# Nanobody design against a bacterial Immunity protein 45 domain-containing protein

This site on a bacterial Immunity protein 45 domain-containing protein poses a mixed chemical problem. Its strands present leucines and valines, while the nearby helix and loops add aromatic rings and charges of both signs. A binder has to cover nonpolar surface without leaving polar groups buried and unpaired.

Target sequence: MKKLLDYHGDLKRGMVLRLPGAYPHEEYVDLMLVELPGGDRRFGLLVATGHKAGLVLVKLPQEAELAGASGISREWVVDNWNRWIYETCRAEEVYLIENYSVPQPVKAT

Starting nanobody (VHH) sequence: QLQLVESGGGLVQAGGSMRLSCAASRNINSAEVGWHRQAPGKQRELVAKIHLENTDYADSVKGRFTISRDNTKNTVYLQMNSLKVEDTAVYYCAAEPILSGRVYWGQGTQVTVSS

Predicted structure:
């Protein structure tokens, strides 16, 4: 898990942004970069954990999109975090998870 | 600090129309924004709310009121048509950032519907 500011690649579908939550709820909240069906906005941030899990937080604007729908500009996200995406924390408080880990199924033996 | 300023209220005859505006001091892209109203001696009630393109309305205003937003202006609107005397109230804008438990309120704007 790396700080978003220290990551220098593009943001791709399935990557997760971890940020501080708010009292009295979870300490951290995970937002997954997801592809959206229909419409003119192809990407959004889905709340993946916590008491609001399952909601789309925002739909990202076309100006954040990389050519060929390959993902989202990391630089745009950093430069526009507070102004456009989420006001209650700063971009330097955000961590990136490139490959979201899942628990393995428990074997019944 | 998120600040909300309502405008557009005033006096209107029954059957008339009015549009309320709620201007936010910062982006509200990740917030649920709603209009509430409070008539004298009554509890504050939800009138309409919006997040992204998803809208919900109180039964008493369905078909007459429309909530909308302009994210380029950080502004949410309430279009009120076919106004009734019963719609007379102070109308408040409220915003709740989706990941927060905090609700931010405006000062309110008076709507008076005369018969």

Every structure and every judgment of binding here comes from computation, with no experimental measurement behind it. Residues are numbered sequentially along each chain, not by an antibody scheme.

In the starting binder's CDR1, R26 forms a salt bridge with target E87, while N27, N29 and S30 hydrogen-bond to the target backbone from N82 to I85. In CDR2, H51 bonds to the backbone of target L57, L52 rests on target V56, and E53 pairs with target K59. CDR3 lays I98 against target K52 and L57, and L99 against target V29, V47, L57 and Y86. This design is the first running best, and all changes are to the binder.

## CDR1 and CDR2 along the target backbone

With N29H+H51Y, predicted affinity falls. Beforehand, binder N29 lies against target W84 and hydrogen-bonds to its backbone, and binder H51 bonds to the backbone of target L57. Larger rings may disturb these closely spaced bonds, but the variant cannot be placed reliably on the target, so its contacts are unknown.

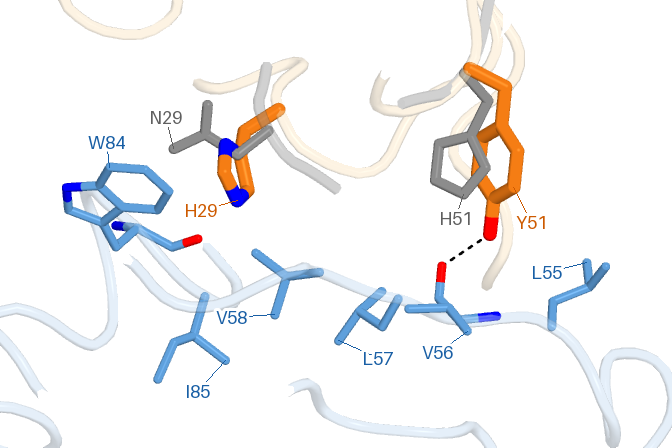
N29H+H51Y is shown near target L57, W84 and I85, with old side chains in gray, new ones in orange and target residues in blue. Only one of the repeated predictions is pictured each time, with dashes for its possible hydrogen bonds; the discussion ignores those that don't recur across predictions.

N27D+N29H+L99V is expected to be a weaker binder than the starting design. It alters two asparagines that bond to the target's helix backbone and shortens a leucine that reaches the nonpolar strands. No dependable complex emerges. Both variants so far contain N29H, which makes it a suspect, although neither tests it alone.

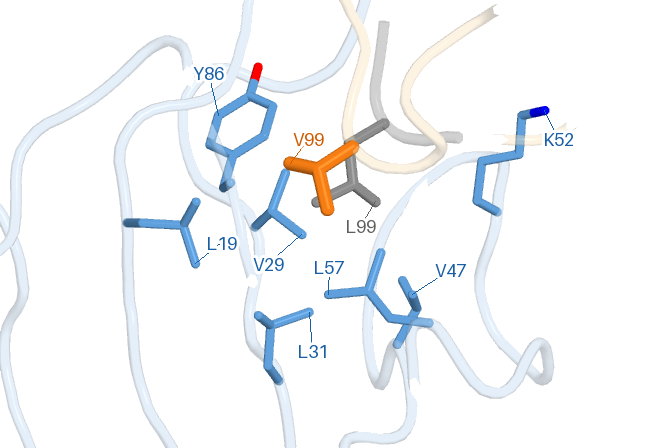
L99V is shown among target V29, L31, V47, L57 and Y86.

## Around target Y86 and W84

P97V raises predicted affinity and is carried forward. The proline has no lasting contact with the target, whereas valine sits against target Y86. Elsewhere, binder Y104 gains a hydrogen bond to target E87 and binder L52 reaches target K59, while binder N29 loses its bond to the backbone of target W84. The benefit may come from both the added packing and the release of proline's constraint on CDR3.

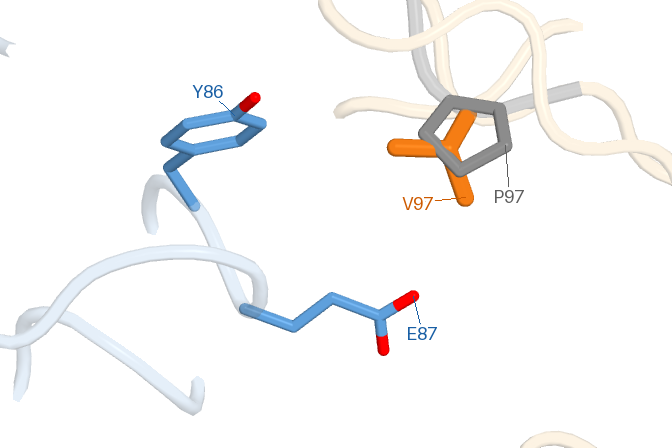
P97V is shown beside target Y86 and E87.

The modelled interface improves with N29E, which joins the running best. The asparagine touches target V58 and W84. Glutamate keeps the W84 contact and adds a salt bridge to target R41, while binder S30 picks up target V58. Glutamate probably suits this spot because its methylenes can lie along the tryptophan while its carboxylate reaches the arginine.

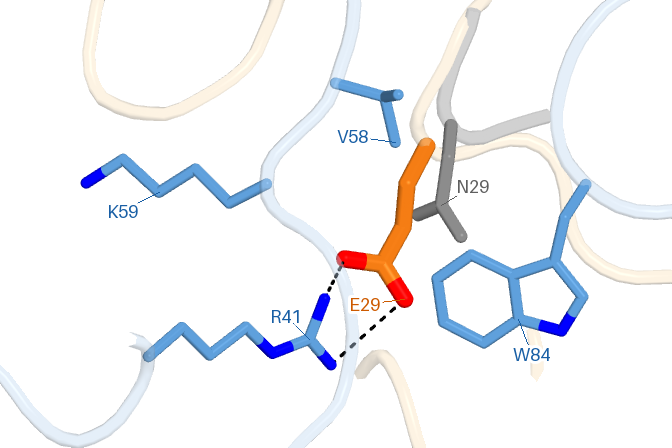
N29E is shown with target R41, V58, K59 and W84.

## The nonpolar strands and the loop at target E87

For I98M+Y104N, predicted binding is weaker. Binder I98 spans target K52, L55 and L57, but methionine retains only L55. Binder Y104 both bonds to and lies against target E87, which the shorter asparagine only grazes. Binder L99 also loses target L31. Both changed positions give up contacts, so either could be responsible.

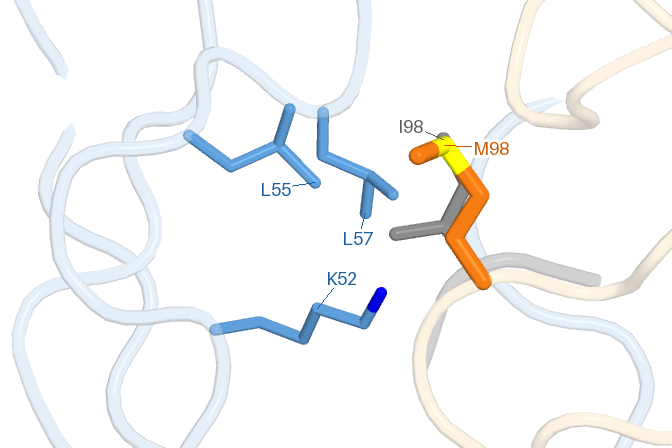
I98M is shown against target K52, L55 and L57.

L99I+S100R+Y104R lowers predicted affinity sharply. At binder position 99, isoleucine keeps target Y86 but trades target L31, V47 and L57 for V29. Binder S100 touches only target Y86, whereas arginine also spreads over target G21, A22 and T88 and bonds to the backbone of P20 and T88. Binder R104 forms a salt bridge with target E87, while binder R26 loses its own. The new contacts apparently fail to compensate for poorer nonpolar packing and the rearranged charge pairing.

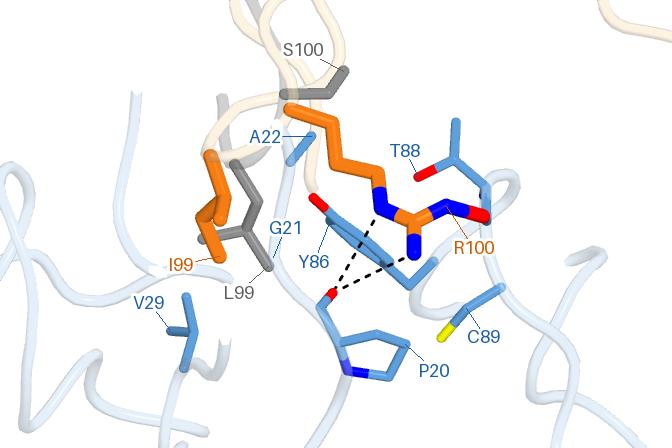
L99I+S100R is shown with target P20, G21, A22, V29, Y86 and T88.

L52Y is expected to give a much weaker binder. The leucine rests on target V56, and with tyrosine the model finds no trustworthy binding arrangement. Since this is the only change, the loss belongs to binder position 52, where a large ring with a polar tip may not fit against the strand.

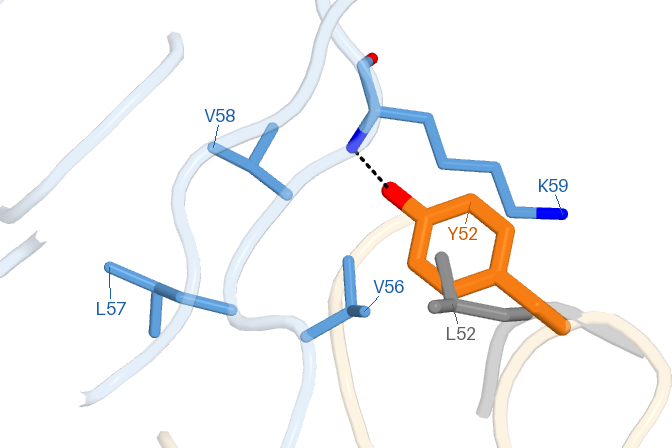
L52Y is shown beside target V56, L57, V58 and K59.

With L99M+S100F, the modelled interface deteriorates markedly. Methionine keeps all of the leucine's partners and adds target V29. Phenylalanine keeps the serine's contact with target Y86 and adds target G21 and A22, while binder N27 loses target W84. These contacts do not explain so large a decline, but they do show that touching more residues need not help.

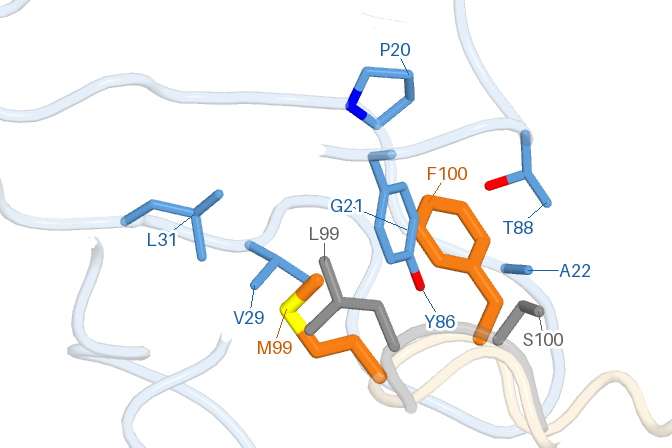
L99M+S100F is shown near target G21, A22, V29, L31 and Y86.

Predicted affinity decreases with Y104A. Tyrosine supplies a hydrogen bond and packing against target E87, whereas alanine makes no persistent contact. This isolates a contribution from the tyrosine side chain, though it does not separate the ring from the hydroxyl.

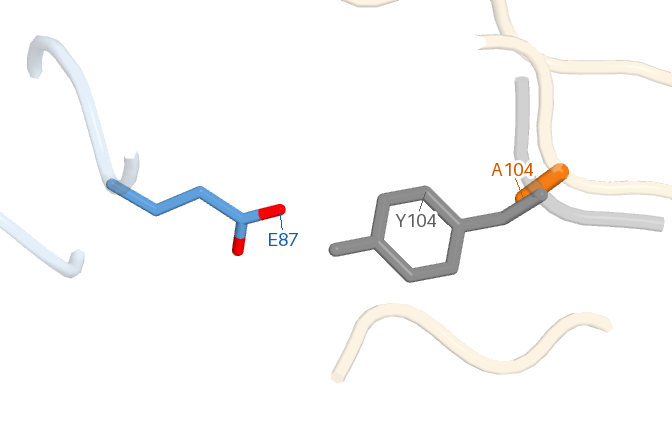
Y104A is shown next to target E87.

N27S+S30G+S100L makes predicted binding far weaker. In the running best, binder N27 touches target W84 and binder S100 touches target Y86. Binder S30 lies against target L57 and V58 and bonds to the backbone of target W84 and I85. Glycine removes that small polar side chain and may loosen CDR1, but the variant's placement is too uncertain to assign a cause.

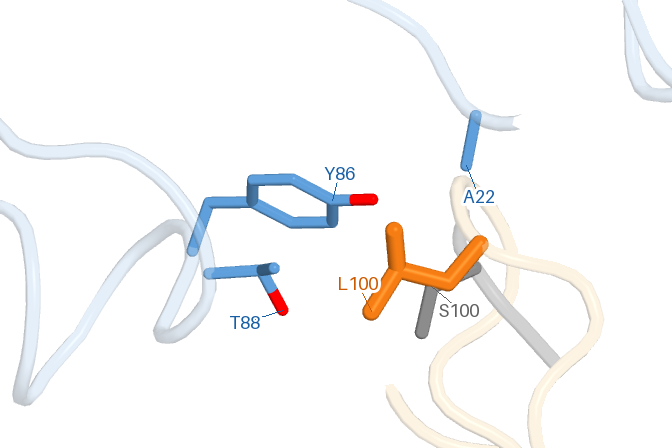
S100L is shown with target A22, Y86 and T88.

## The polar rim near target H25 and T88

Predicted affinity increases with A31M+G101D, and both changes are kept. Neither original residue holds a contact with the target. Binder D101 now lies against target H25 and hydrogen-bonds to it, while binder M31 only brushes target E87. Binder L99 also shifts, gaining target V29 and K52 and losing target L31. The aspartate looks the likelier contributor, but it is not tested alone.

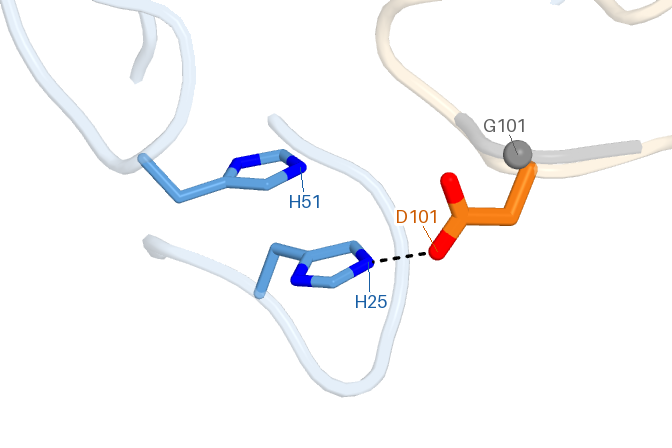
G101D is shown near target H25 and H51.

R26E+D101R weakens predicted binding. Both changes reverse a charge. Binder position 26 exchanges its salt bridge with target E87 for one with target R83, and position 101 gives up its hydrogen bond to target H25 for contact with target P24. The original pairings seem to be worth more together, although the cost of each reversal is unknown.

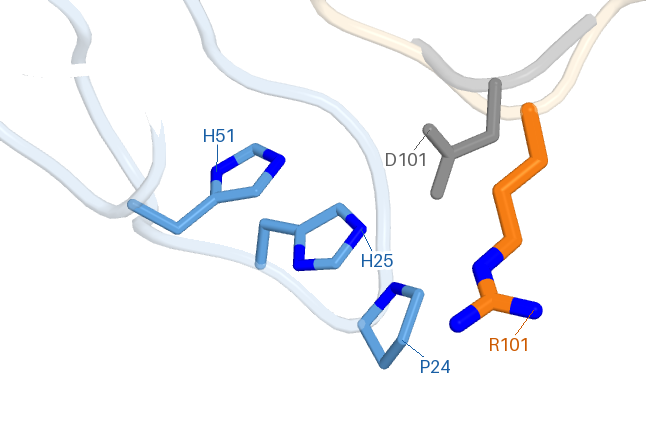
D101R is shown with target P24, H25 and H51.

I28T+E96L+S100D is expected to be a stronger binder and becomes the running best. Binder S100 only skims target A22, Y86 and T88, whereas aspartate hydrogen-bonds to Y86 and T88 and rests against Y86. Binder D101 gains a salt bridge to target K52, and binder L99 regains target L31 while losing target V29 and V47. A short carboxylate plausibly suits the hydroxyl-bearing residues of this target loop. Binder positions 28 and 96 make no steady contact before or after, but could contribute through loop shape.

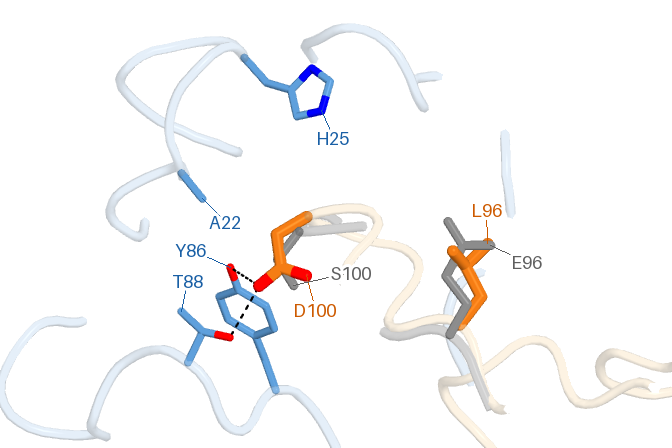
E96L+S100D is shown with target A22, H25, Y86 and T88.

## The CDR3 flank and the CDR1 and CDR2 edges

With N27A+D100K+Y104H, predicted affinity falls steeply. Alanine preserves the contact with target W84, and histidine still bonds to target E87, though without the tyrosine's packing. Lysine touches target A22 and T88 but lacks the aspartate's hydrogen bonds. Binder S30 and I98 also lose hydrogen bonds to target W84 and K52, respectively. The decline may reflect these combined polar losses across CDR1 and CDR3.

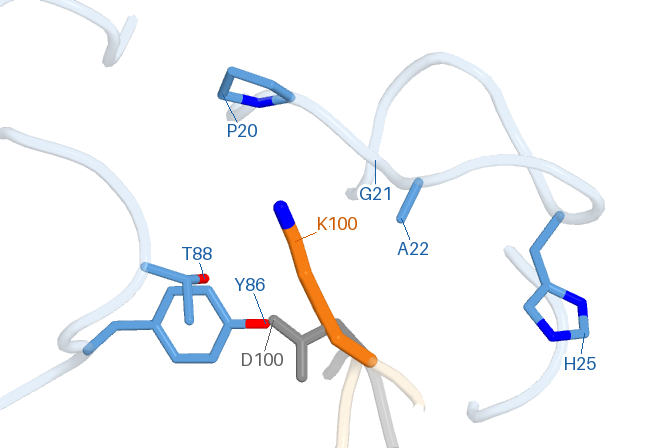
D100K is shown among target A22, H25, Y86 and T88.

The modelled interface deteriorates with N27G+L52I+Y104F. Glycine gives up target W84 and scarcely reaches target R83. Isoleucine keeps the leucine's contact with target V56 and adds target V58 and K59. Phenylalanine loses the hydrogen bond and nearly all contact with target E87. This fits a role for the tyrosine hydroxyl, although the other changes may share the cost.

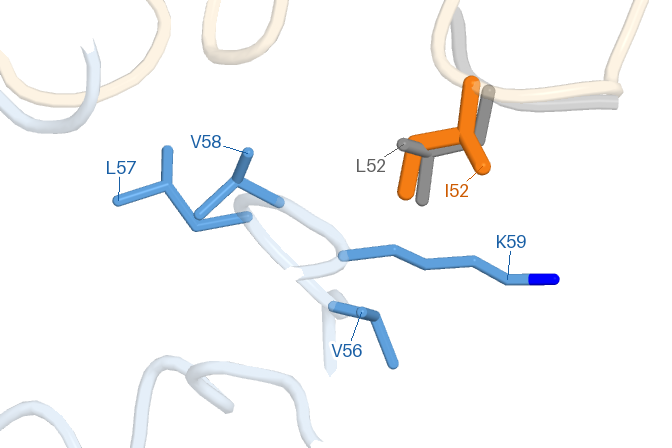
L52I is shown against target V56, L57, V58 and K59.

Predicted binding is much weaker for L52E+D100M+Y104K. The variant puts a charge where leucine covers target V56, removes the carboxylate that bonds to target Y86 and T88, and replaces the tyrosine at target E87. Each is a plausible liability, but no reliable bound structure is available to distinguish them.

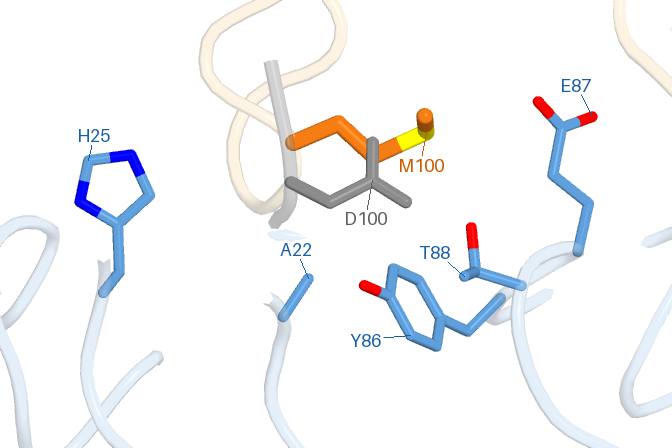
D100M is shown near target A22, H25, Y86, E87 and T88.

## The whole interface

The best design overall carries I28T+N29E+A31M+E96L+P97V+S100D+G101D. Its predicted binding is far stronger than that of the starting nanobody, and its interface is modelled with confidence.

Final sequence: QLQLVESGGGLVQAGGSMRLSCAASRNTESMEVGWHRQAPGKQRELVAKIHLENTDYADSVKGRFTISRDNTKNTVYLQMNSLKVEDTAVYYCAALVILDDRVYWGQGTQVTVSS

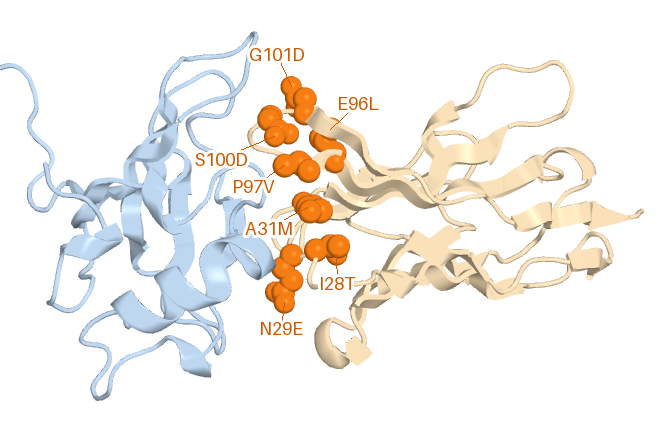
The whole final complex is shown with the target in pale blue, the binder in pale orange and the side chains that differ from the start as orange spheres.

## What this target wants from a binder

The predictions favor aliphatic side chains over the nonpolar surface. Binder L52 covers target V56, V97 meets target Y86, I98 spans target K52, L55 and L57, and L99 contacts target L31, L57 and Y86. Beside them, binder S30 and H51 supply hydrogen bonds to the target backbone, and binder N27 rests on target W84.

Around this center, the predictions favor charges matched to their local partners. The binder's acidic residues pair E29 with target R41, E53 with target K59, D100 with target Y86 and T88, and D101 with target H25 and K52. Target E87 takes salt bridges from binder R26 and R102, along with a hydrogen bond from binder Y104. Single changes support binder E29, L52, V97 and Y104 most directly, while the other preferences rest on combined changes or modelled contacts alone.

The predictions argue against tyrosine at binder position 52 and against replacing Y104. Every variant with a bulky nonpolar or basic residue at position 100 has much weaker predicted binding, though always alongside other changes. With the same caveat, histidine at position 29, substitutions of binder N27, I98 or L99, and charge reversals at positions 26 and 101 are disfavored. Added bulk is a poor guide on this surface, where the favored designs keep their aliphatic center and give the target's polar rim specific partners.